Student: A tryptophan sits in a loop of this target, close to a cluster of leucines. What protein is it, and what binder do we start with?

Tutor: It is a bacterial core-binding (CB) domain-containing protein, paired with a 90-residue minibinder. Every structure and verdict here comes from prediction, with no affinity measured.

Student: These are the sequences, then.

Target: MSKPKLLDQMRDAIRVRHYSMRTEEAYVYWIKRFIFYHEKRHPLHMGEQEVSKFLSHLAVEGKVSASTQNQALSALLFLYQEVLKQELNWINNVKRAKKPSHSPLGH

Starting binder: DAEDDDEILFILIQLIFRVWNMIQKLKREGGSEENEKIIKILRRIKSKLMDMIFELAQKDFEKNYDPDEAKDREELKDLEDLDDLDDLEQ

Predicted structure:
Amino acid sequence: MSKPKLLDQMRDAIRVRHYSMRTEEAYVYWIKRFIFYHEKRHPLHMGEQEVSKFLSHLAVEGKVSASTQNQALSALLFLYQEVLKQELNWINNVKRAKKPSHSPLGH
Amino acid sequence: DAEDDDEILFILIQLIFRVWNMIQKLKREGGSEENEKIIKILRRIKSKLMDMIFELAQKDFEKNYDPDEAKDREELKDLEDLDDLDDLEQ
Repeated sequence: MSKPKLLDQMRDAIRVRHYSMRTEEAYVYWIKRFIFYHEKRHPLHMGEQEVSKFLSHLAVEGKVSASTQNQALSALLFLYQEVLKQELNWINNVKRAKKPSHSPLGH
Repeated sequence: DAEDDDEILFILIQLIFRVWNMIQKLKREGGSEENEKIIKILRRIKSKLMDMIFELAQKDFEKNYDPDEAKDREELKDLEDLDDLDDLEQ
């Protein structure tokens, strides 16, 4: 078919920028997590609300660090702006991740 | 400081959103040559901001990302089926 698969398009776009294989694996990982979180819907049918919901889920339920949340956000930005050519107009409702360390201090 | 890098990354992402909104406003207000020159500058700024974001994120991926976690999770094996999801959904 003439329509390339999403993950192949993602890998091609990353490789054009000469990013490392580890970065490629990380971006693909976050895209898969995002799609799986939304019941395997295609990202073309998702937008700002779904991105914000996933990122907030990572912070609140996933307990990821702010750095990890930023990584997921960067991967999704790349997907929508560089691969799908779909601009996101969102900003404001992402709950920021707190400190990643869940020390035994509070438990 | 890794926490400063996280805040810088967040600010850069917010700036990209604002630059995008400025571009859209100029495209609606006209096709004047002045607006097209400004749009070109804004697109260059957006491109540089995107490069900065991805470079900062790439450094964090090298430090914080552990690809061996994918080997330890059974539910992540289901993600390989996602290569087939983009065939029909238009």

Tutor: Yes, and that tryptophan is target W90, which binder F17 lies against. Replacements are always in the binder, and the residues they touch are the target's. Each round is compared with the working design, the best so far.

Student: Round one is F10L+E62A+R73N. F10 rests on target R96, E62 grazes S20 and R22, and R73 has no steady partner. What happens?

Tutor: The set is predicted to be neutral, so the starting binder stays. L10 only brushes R96, and A62 brushes R22. Apparently none of the original side chains is essential.

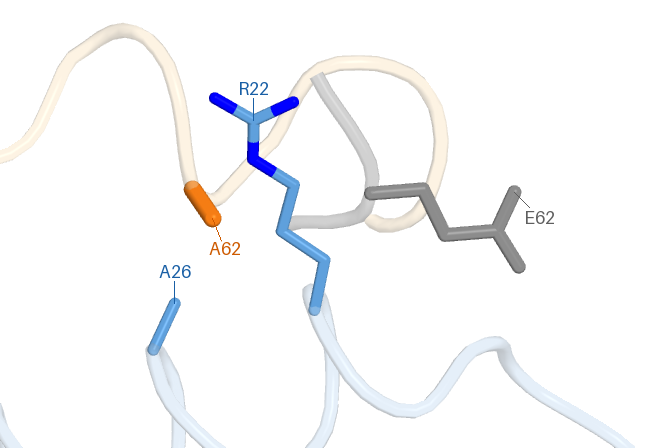
E62A near target R22 and A26, with the old binder overlaid on the new pose; old side chains are gray, new ones orange and target residues blue. Each close-up shows one of several predicted models, with close polar atoms joined by dashes; the text counts only contacts that most of the models share.

Student: What about F10A+Q14N+L79V+D84P? F10 again leaves target R96. Q14 has no regular contact, L79 lies against K32 and F36, and D84 skims K5.

Tutor: Predicted binding is about the same, and nothing is kept. A10 just reaches N70, N14 stays free, and P84 skims K3, P4 and K5. V79 retains both partners and adds I35, so a smaller hydrophobic residue seems adequate there.

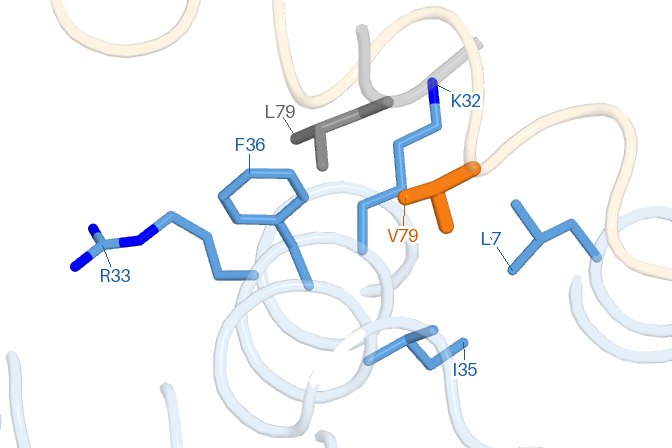
L79V with target K32, I35 and F36.

Student: Binder K46, in helix 2, hydrogen-bonds to target Q81. How does K46R do?

Tutor: It is computed to make no real difference, so lysine stays. Arginine forms a salt bridge with E87 instead, probably trading one polar contact for another of similar worth.

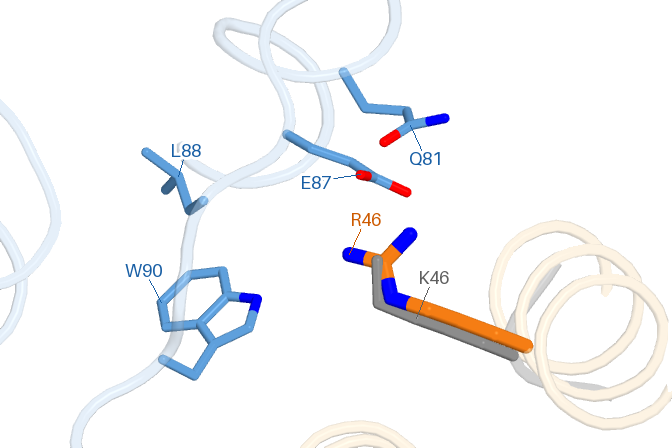
K46R near target Q81 and E87, with the old binder overlaid on the new pose.

Student: Next is F10W alone, replacing the helix 1 ring that rests on target R96.

Tutor: This is predicted to improve binding and becomes the working design. W10 keeps R96 and also reaches L73. Leucine and alanine cost little here in their combinations, so phenylalanine probably underuses a surface that the larger indole can span.

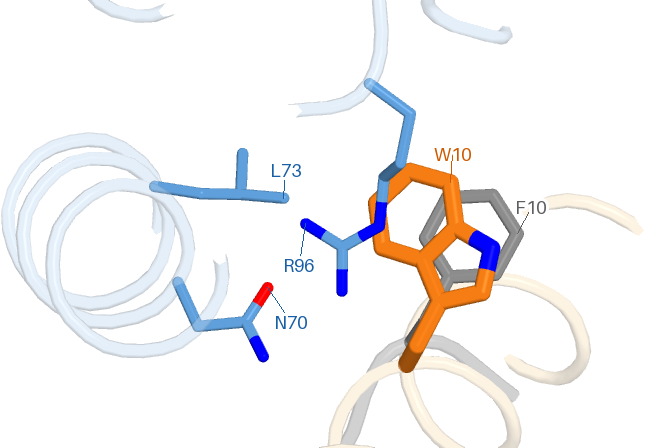
F10W with target N70, L73 and R96.

Student: And D6W+D51L+L88Y? D6 contacts target S67 and N70, D51 has a salt bridge with R17, and L88 sits against H42.

Tutor: That design is less likely to bind, by the model, and is dropped. W6 covers A66, N70 and R96, and Y88 stays on H42, but L51 has no stable partner. Losing the salt bridge may outweigh the added packing, though no replacement is isolated.

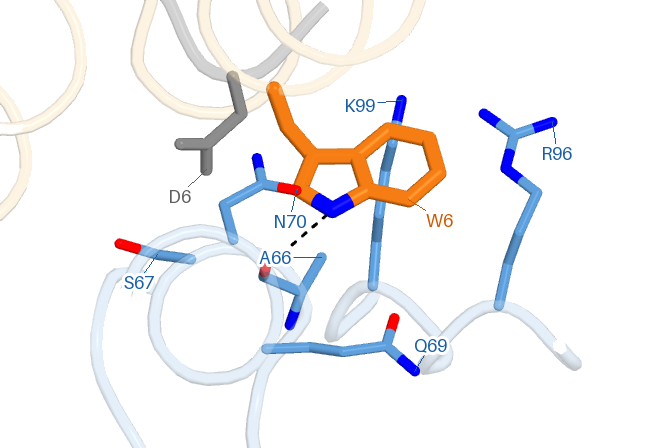
D6W with target A66, N70 and R96.

Student: Now Q24N+A57M+F61I. Q24 hardly reaches target E87, A57 grazes Y27 and S74, and F61 lies on A26, Y27 and Q71.

Tutor: Predicted binding is stronger, and all three carry forward. M57 extends to N70 and S74, while I61 keeps the ring's partners and adds R22 and T23. N24 has no consistent contact. Helix 2 plausibly fits more closely, with methionine filling space that alanine leaves empty.

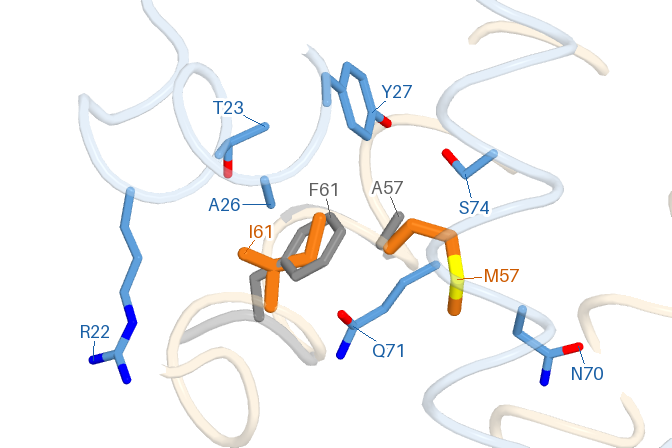
F61I and A57M with target R22, T23, N70 and S74.

Student: M50 nestles against target L77 and Q81, and E75 against F36. What does M50W+E75W do?

Tutor: The pair is computed to be unfavorable and is discarded. W50 adds L88 and a hydrogen bond to Q81, and W75 lies on R33. However, binder I13 loses L73 and binder F17 loses W90, so the extra bulk may displace helix 1.

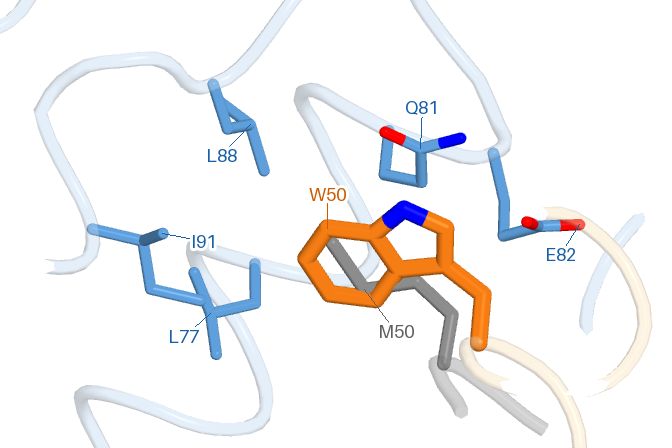
M50W with target L77, Q81 and L88.

Student: E3, at the start of helix 1, has no lasting target contact. What about E3Q?

Tutor: It is predicted to be neutral and is not adopted. Q3 only brushes target P100, so this position is probably too peripheral for its charge to matter.

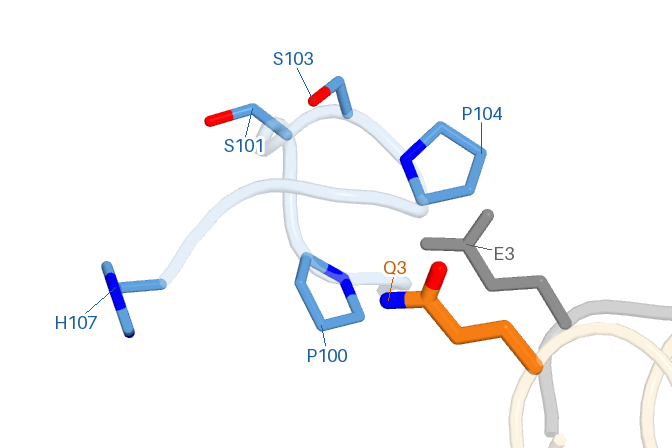
E3Q near target P100.

Student: Then comes F54K+Y65F+K71I+L85I. F54 covers target R17, Y19, L77, F78 and E82. Y65 lies on E25, A26 and Y29, with its backbone bonded to R22. K71 is unengaged, and L85 touches H42.

Tutor: Together they are predicted to be beneficial and enter the working design. The pose shifts. K54 hydrogen-bonds to the R17 backbone and lies along Y19. F65 keeps its backbone bond and sits among R22, A26, Y29 and Q71. I71 finds R33, and I85 finds I35. Better nonpolar packing by the loops may help, but the shift obscures individual contributions.

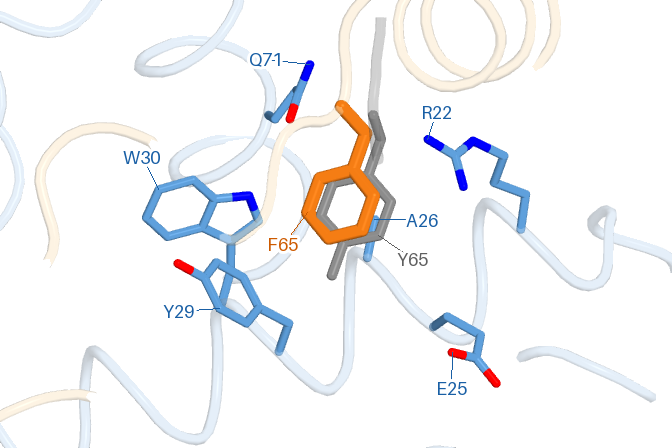
Y65F with target R22, A26, Y29 and Q71.

Student: How about M57Y+F65I+D83N+E89M? M57 touches target Y27, N70, Q71 and S74, and F65 sits as you describe. D83 has a salt bridge with K32, and E89 skims H42 and H45.

Tutor: Predicted binding is far weaker, so we keep none. The pose moves again. Y57 loses N70, I65 touches only R22, N83 swaps the salt bridge for a backbone bond to H42, and M89 has no regular partner. Losing the ring and the charge pair together may explain the drop.

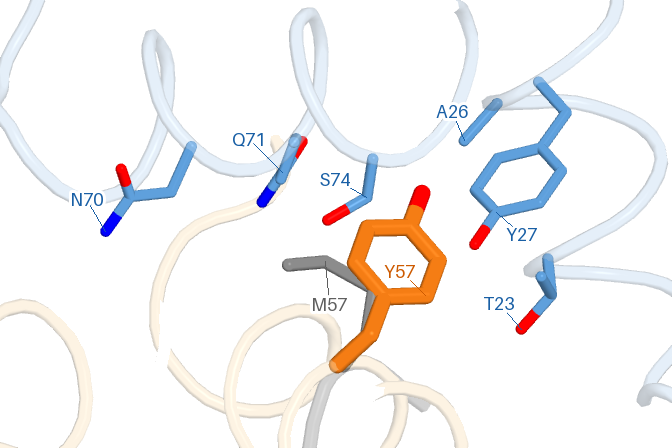
M57Y with target Y27, N70, Q71 and S74.

Student: In L9Y+Q14N+K54E, L9 starts by grazing target N70, Q14 bonds to W90, and K54 contacts Y19 and the R17 backbone. What is the verdict?

Tutor: It is predicted to impair binding and is set aside. Y9 gains hydrogen bonds to N70 and S74, but N14 scarcely reaches W90, and E54 keeps only Y19. Glutamate cannot donate a hydrogen bond to a backbone carbonyl as lysine can, which may contribute.

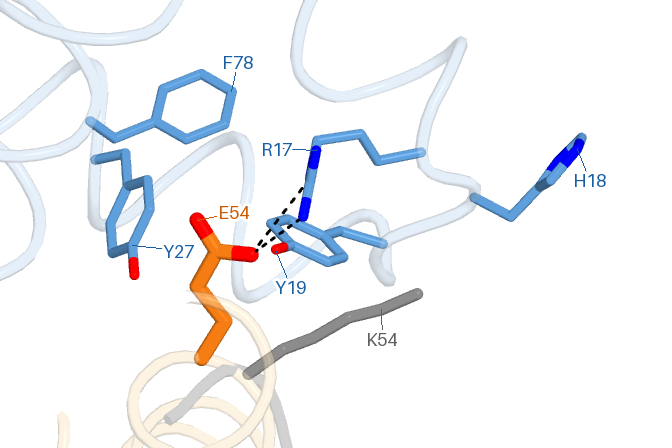
K54E with target R17 and Y19.

Student: And I61M+F65H+I85Y? I61 spans target R22, T23, A26, Y27 and Q71, F65 covers R22, A26, Y29 and Q71, and I85 rests on I35.

Tutor: This combination is computed to be unfavorable, leaving the working design unchanged. Y85 adds H42 and a bond to the K40 backbone. M61 loses Y27, though, and H65 has only a hydrogen bond to R22. A smaller, polar ring seems a poor substitute for phenylalanine.

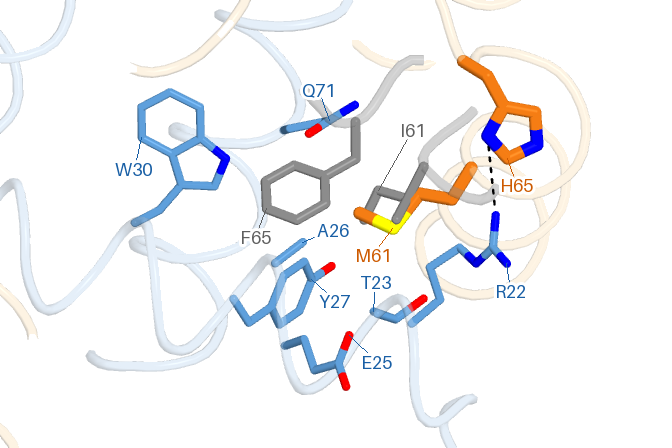
I61M and F65H with target R22, A26, Y27 and Q71.

Student: Next, K46Y+M50L+N64H. K46 bonds to target Q81, M50 touches L77, and N64 skims S67 and Q71.

Tutor: The design is about as likely to bind, by the model, and is not kept. Y46 bonds to Q81 and E82, L50 sits on E82 instead of L77, and H64 remains marginal. Gains and losses may cancel.

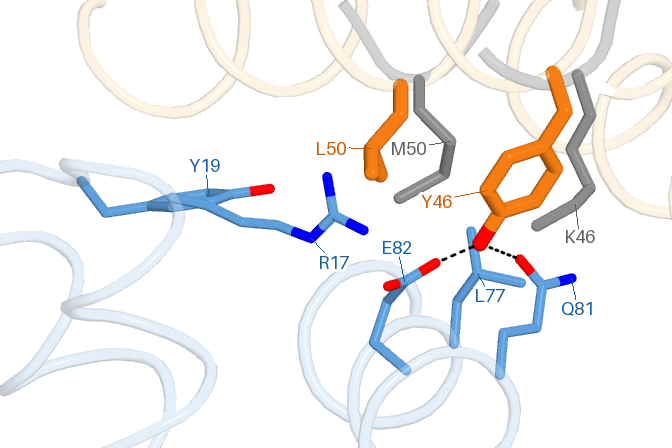
K46Y and M50L with target L77, Q81 and E82.

Student: I13 lies against target L73 and S74, while E89 hardly meets H42 and H45. How does I13M+E89L fare?

Tutor: The pair is predicted to improve binding, and both carry forward. M13 stretches across N70, L73, S74 and L77, and L89 settles on K40 and H42. Methionine's flexible length probably suits that helix face, though either replacement could supply the gain.

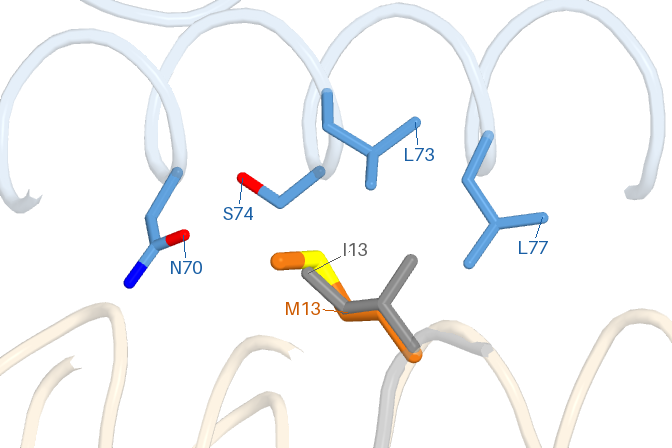
I13M with target N70, L73, S74 and L77.

Student: What about Q14M+F17L+D60N? Q14 bonds to target W90, F17 touches L73, L77, L88, W90 and I91, and D60 bonds to S67 and Q71.

Tutor: The result is more likely to bind, by the model, and becomes the working design. Yet M14 just brushes L73, L17 keeps only L77 and W90, and N60 keeps only Q71. Those contacts don't explain the gain. Binder W20 now reaches L77 and bonds to Q81, so the smaller leucine may let helix 1 settle differently.

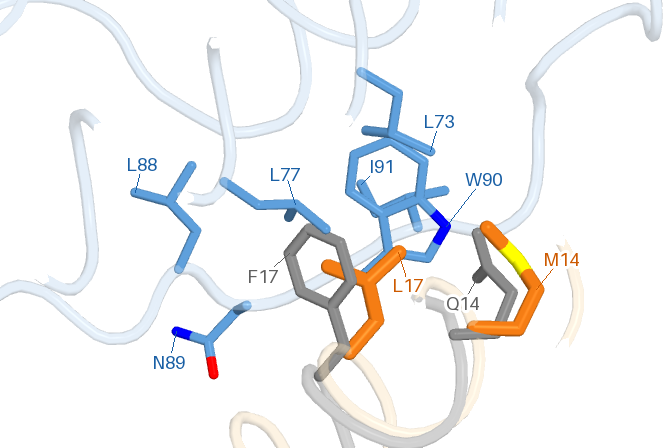
F17L and Q14M with target L73, L77 and W90.

Student: Now W20G+F65M+L89W. W20 contacts target L77, Y80, Q81, E87 and L88. F65 covers R22, E25, A26, Y29 and Q71, and L89 touches I35, K40 and H42.

Tutor: This is predicted to be deleterious and is dropped. W89 spreads onto L6, R41 and P43, but G20 merely grazes the target, and M65 retains only R22. Removing two well-packed rings probably costs more than the new one supplies, and glycine also tends to destabilize helices.

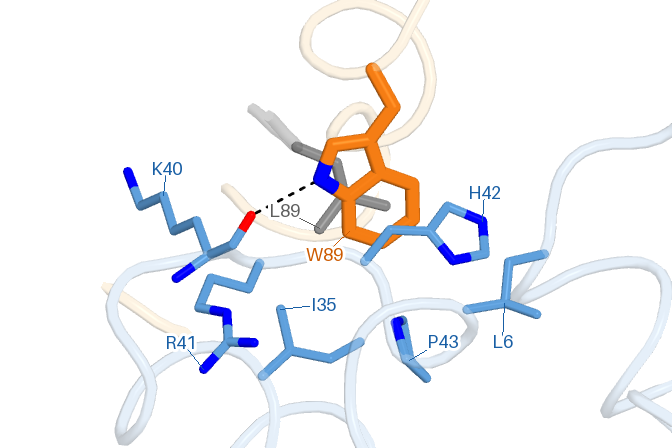
L89W with target L6, R41, H42 and P43, with the old binder overlaid on the new pose.

Student: And E36K+L79I? E36 has no steady partner. L79 lies on target K32, R33 and F36, with a backbone bond to K32.

Tutor: Predicted binding is essentially unchanged, so neither is kept. K36 remains free, and I79 reproduces leucine's contacts. As valine also suggests, this spot seems to tolerate different branched hydrophobic residues.

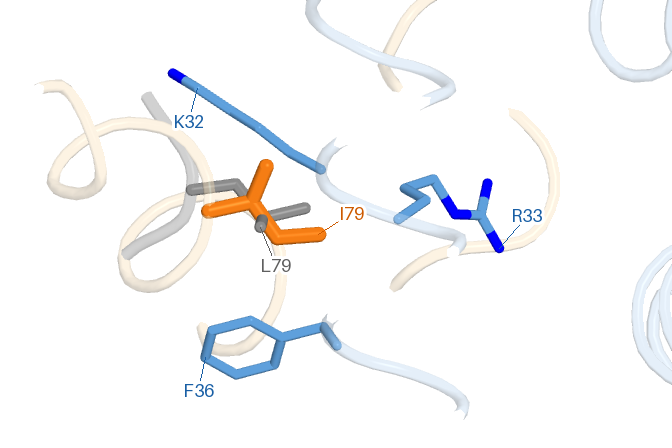
L79I with target K32, R33 and F36.

Student: Which design is best overall?

Tutor: The one reached with Q14M+F17L+D60N. Its modelled interface is confident, and its predicted binding is far stronger than the starting binder's. It reads: DAEDDDEILWILMMLILRVWNMINKLKREGGSEENEKIIKILRRIKSKLMDMIKELMQKNIEKNFDPDEAIDREELKDLEDLDDIDDLLQ

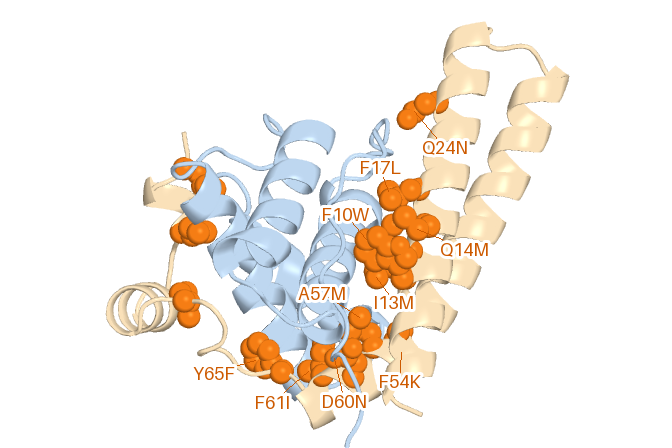
The final complex, with the target pale blue, the binder pale orange and side chains that differ from the start as orange spheres.

Student: So what does this target want from a binder?

Tutor: The predictions favor a hydrophobic stripe on binder helix 1. Tryptophan at 10, the only gain isolated by a single replacement, spans target L73, V94 and R96. M13, L17 and W20 continue the stripe across target L73, L77, W90 and L88.

On helix 2, they favor methionine at 57 and isoleucine at 61 around target Y27 and Q71, with lysine at 54 bonding to the target R17 backbone. Beyond it, they favor phenylalanine at 65 against target A26 and Y29, and branched hydrophobic residues at 71, 79, 85 and 89 along the target surface from K32 to H42. Binder positions 3, 36 and 46 look tolerant.

The cautions come from combined replacements, so they are less certain. The predictions favor avoiding isoleucine, histidine or methionine at 65, glycine at 20, glutamate at 54, and bulky rings at 50 or 57. Extra contacts from one large side chain do not ensure stronger predicted binding when packing or hydrogen bonds are lost elsewhere.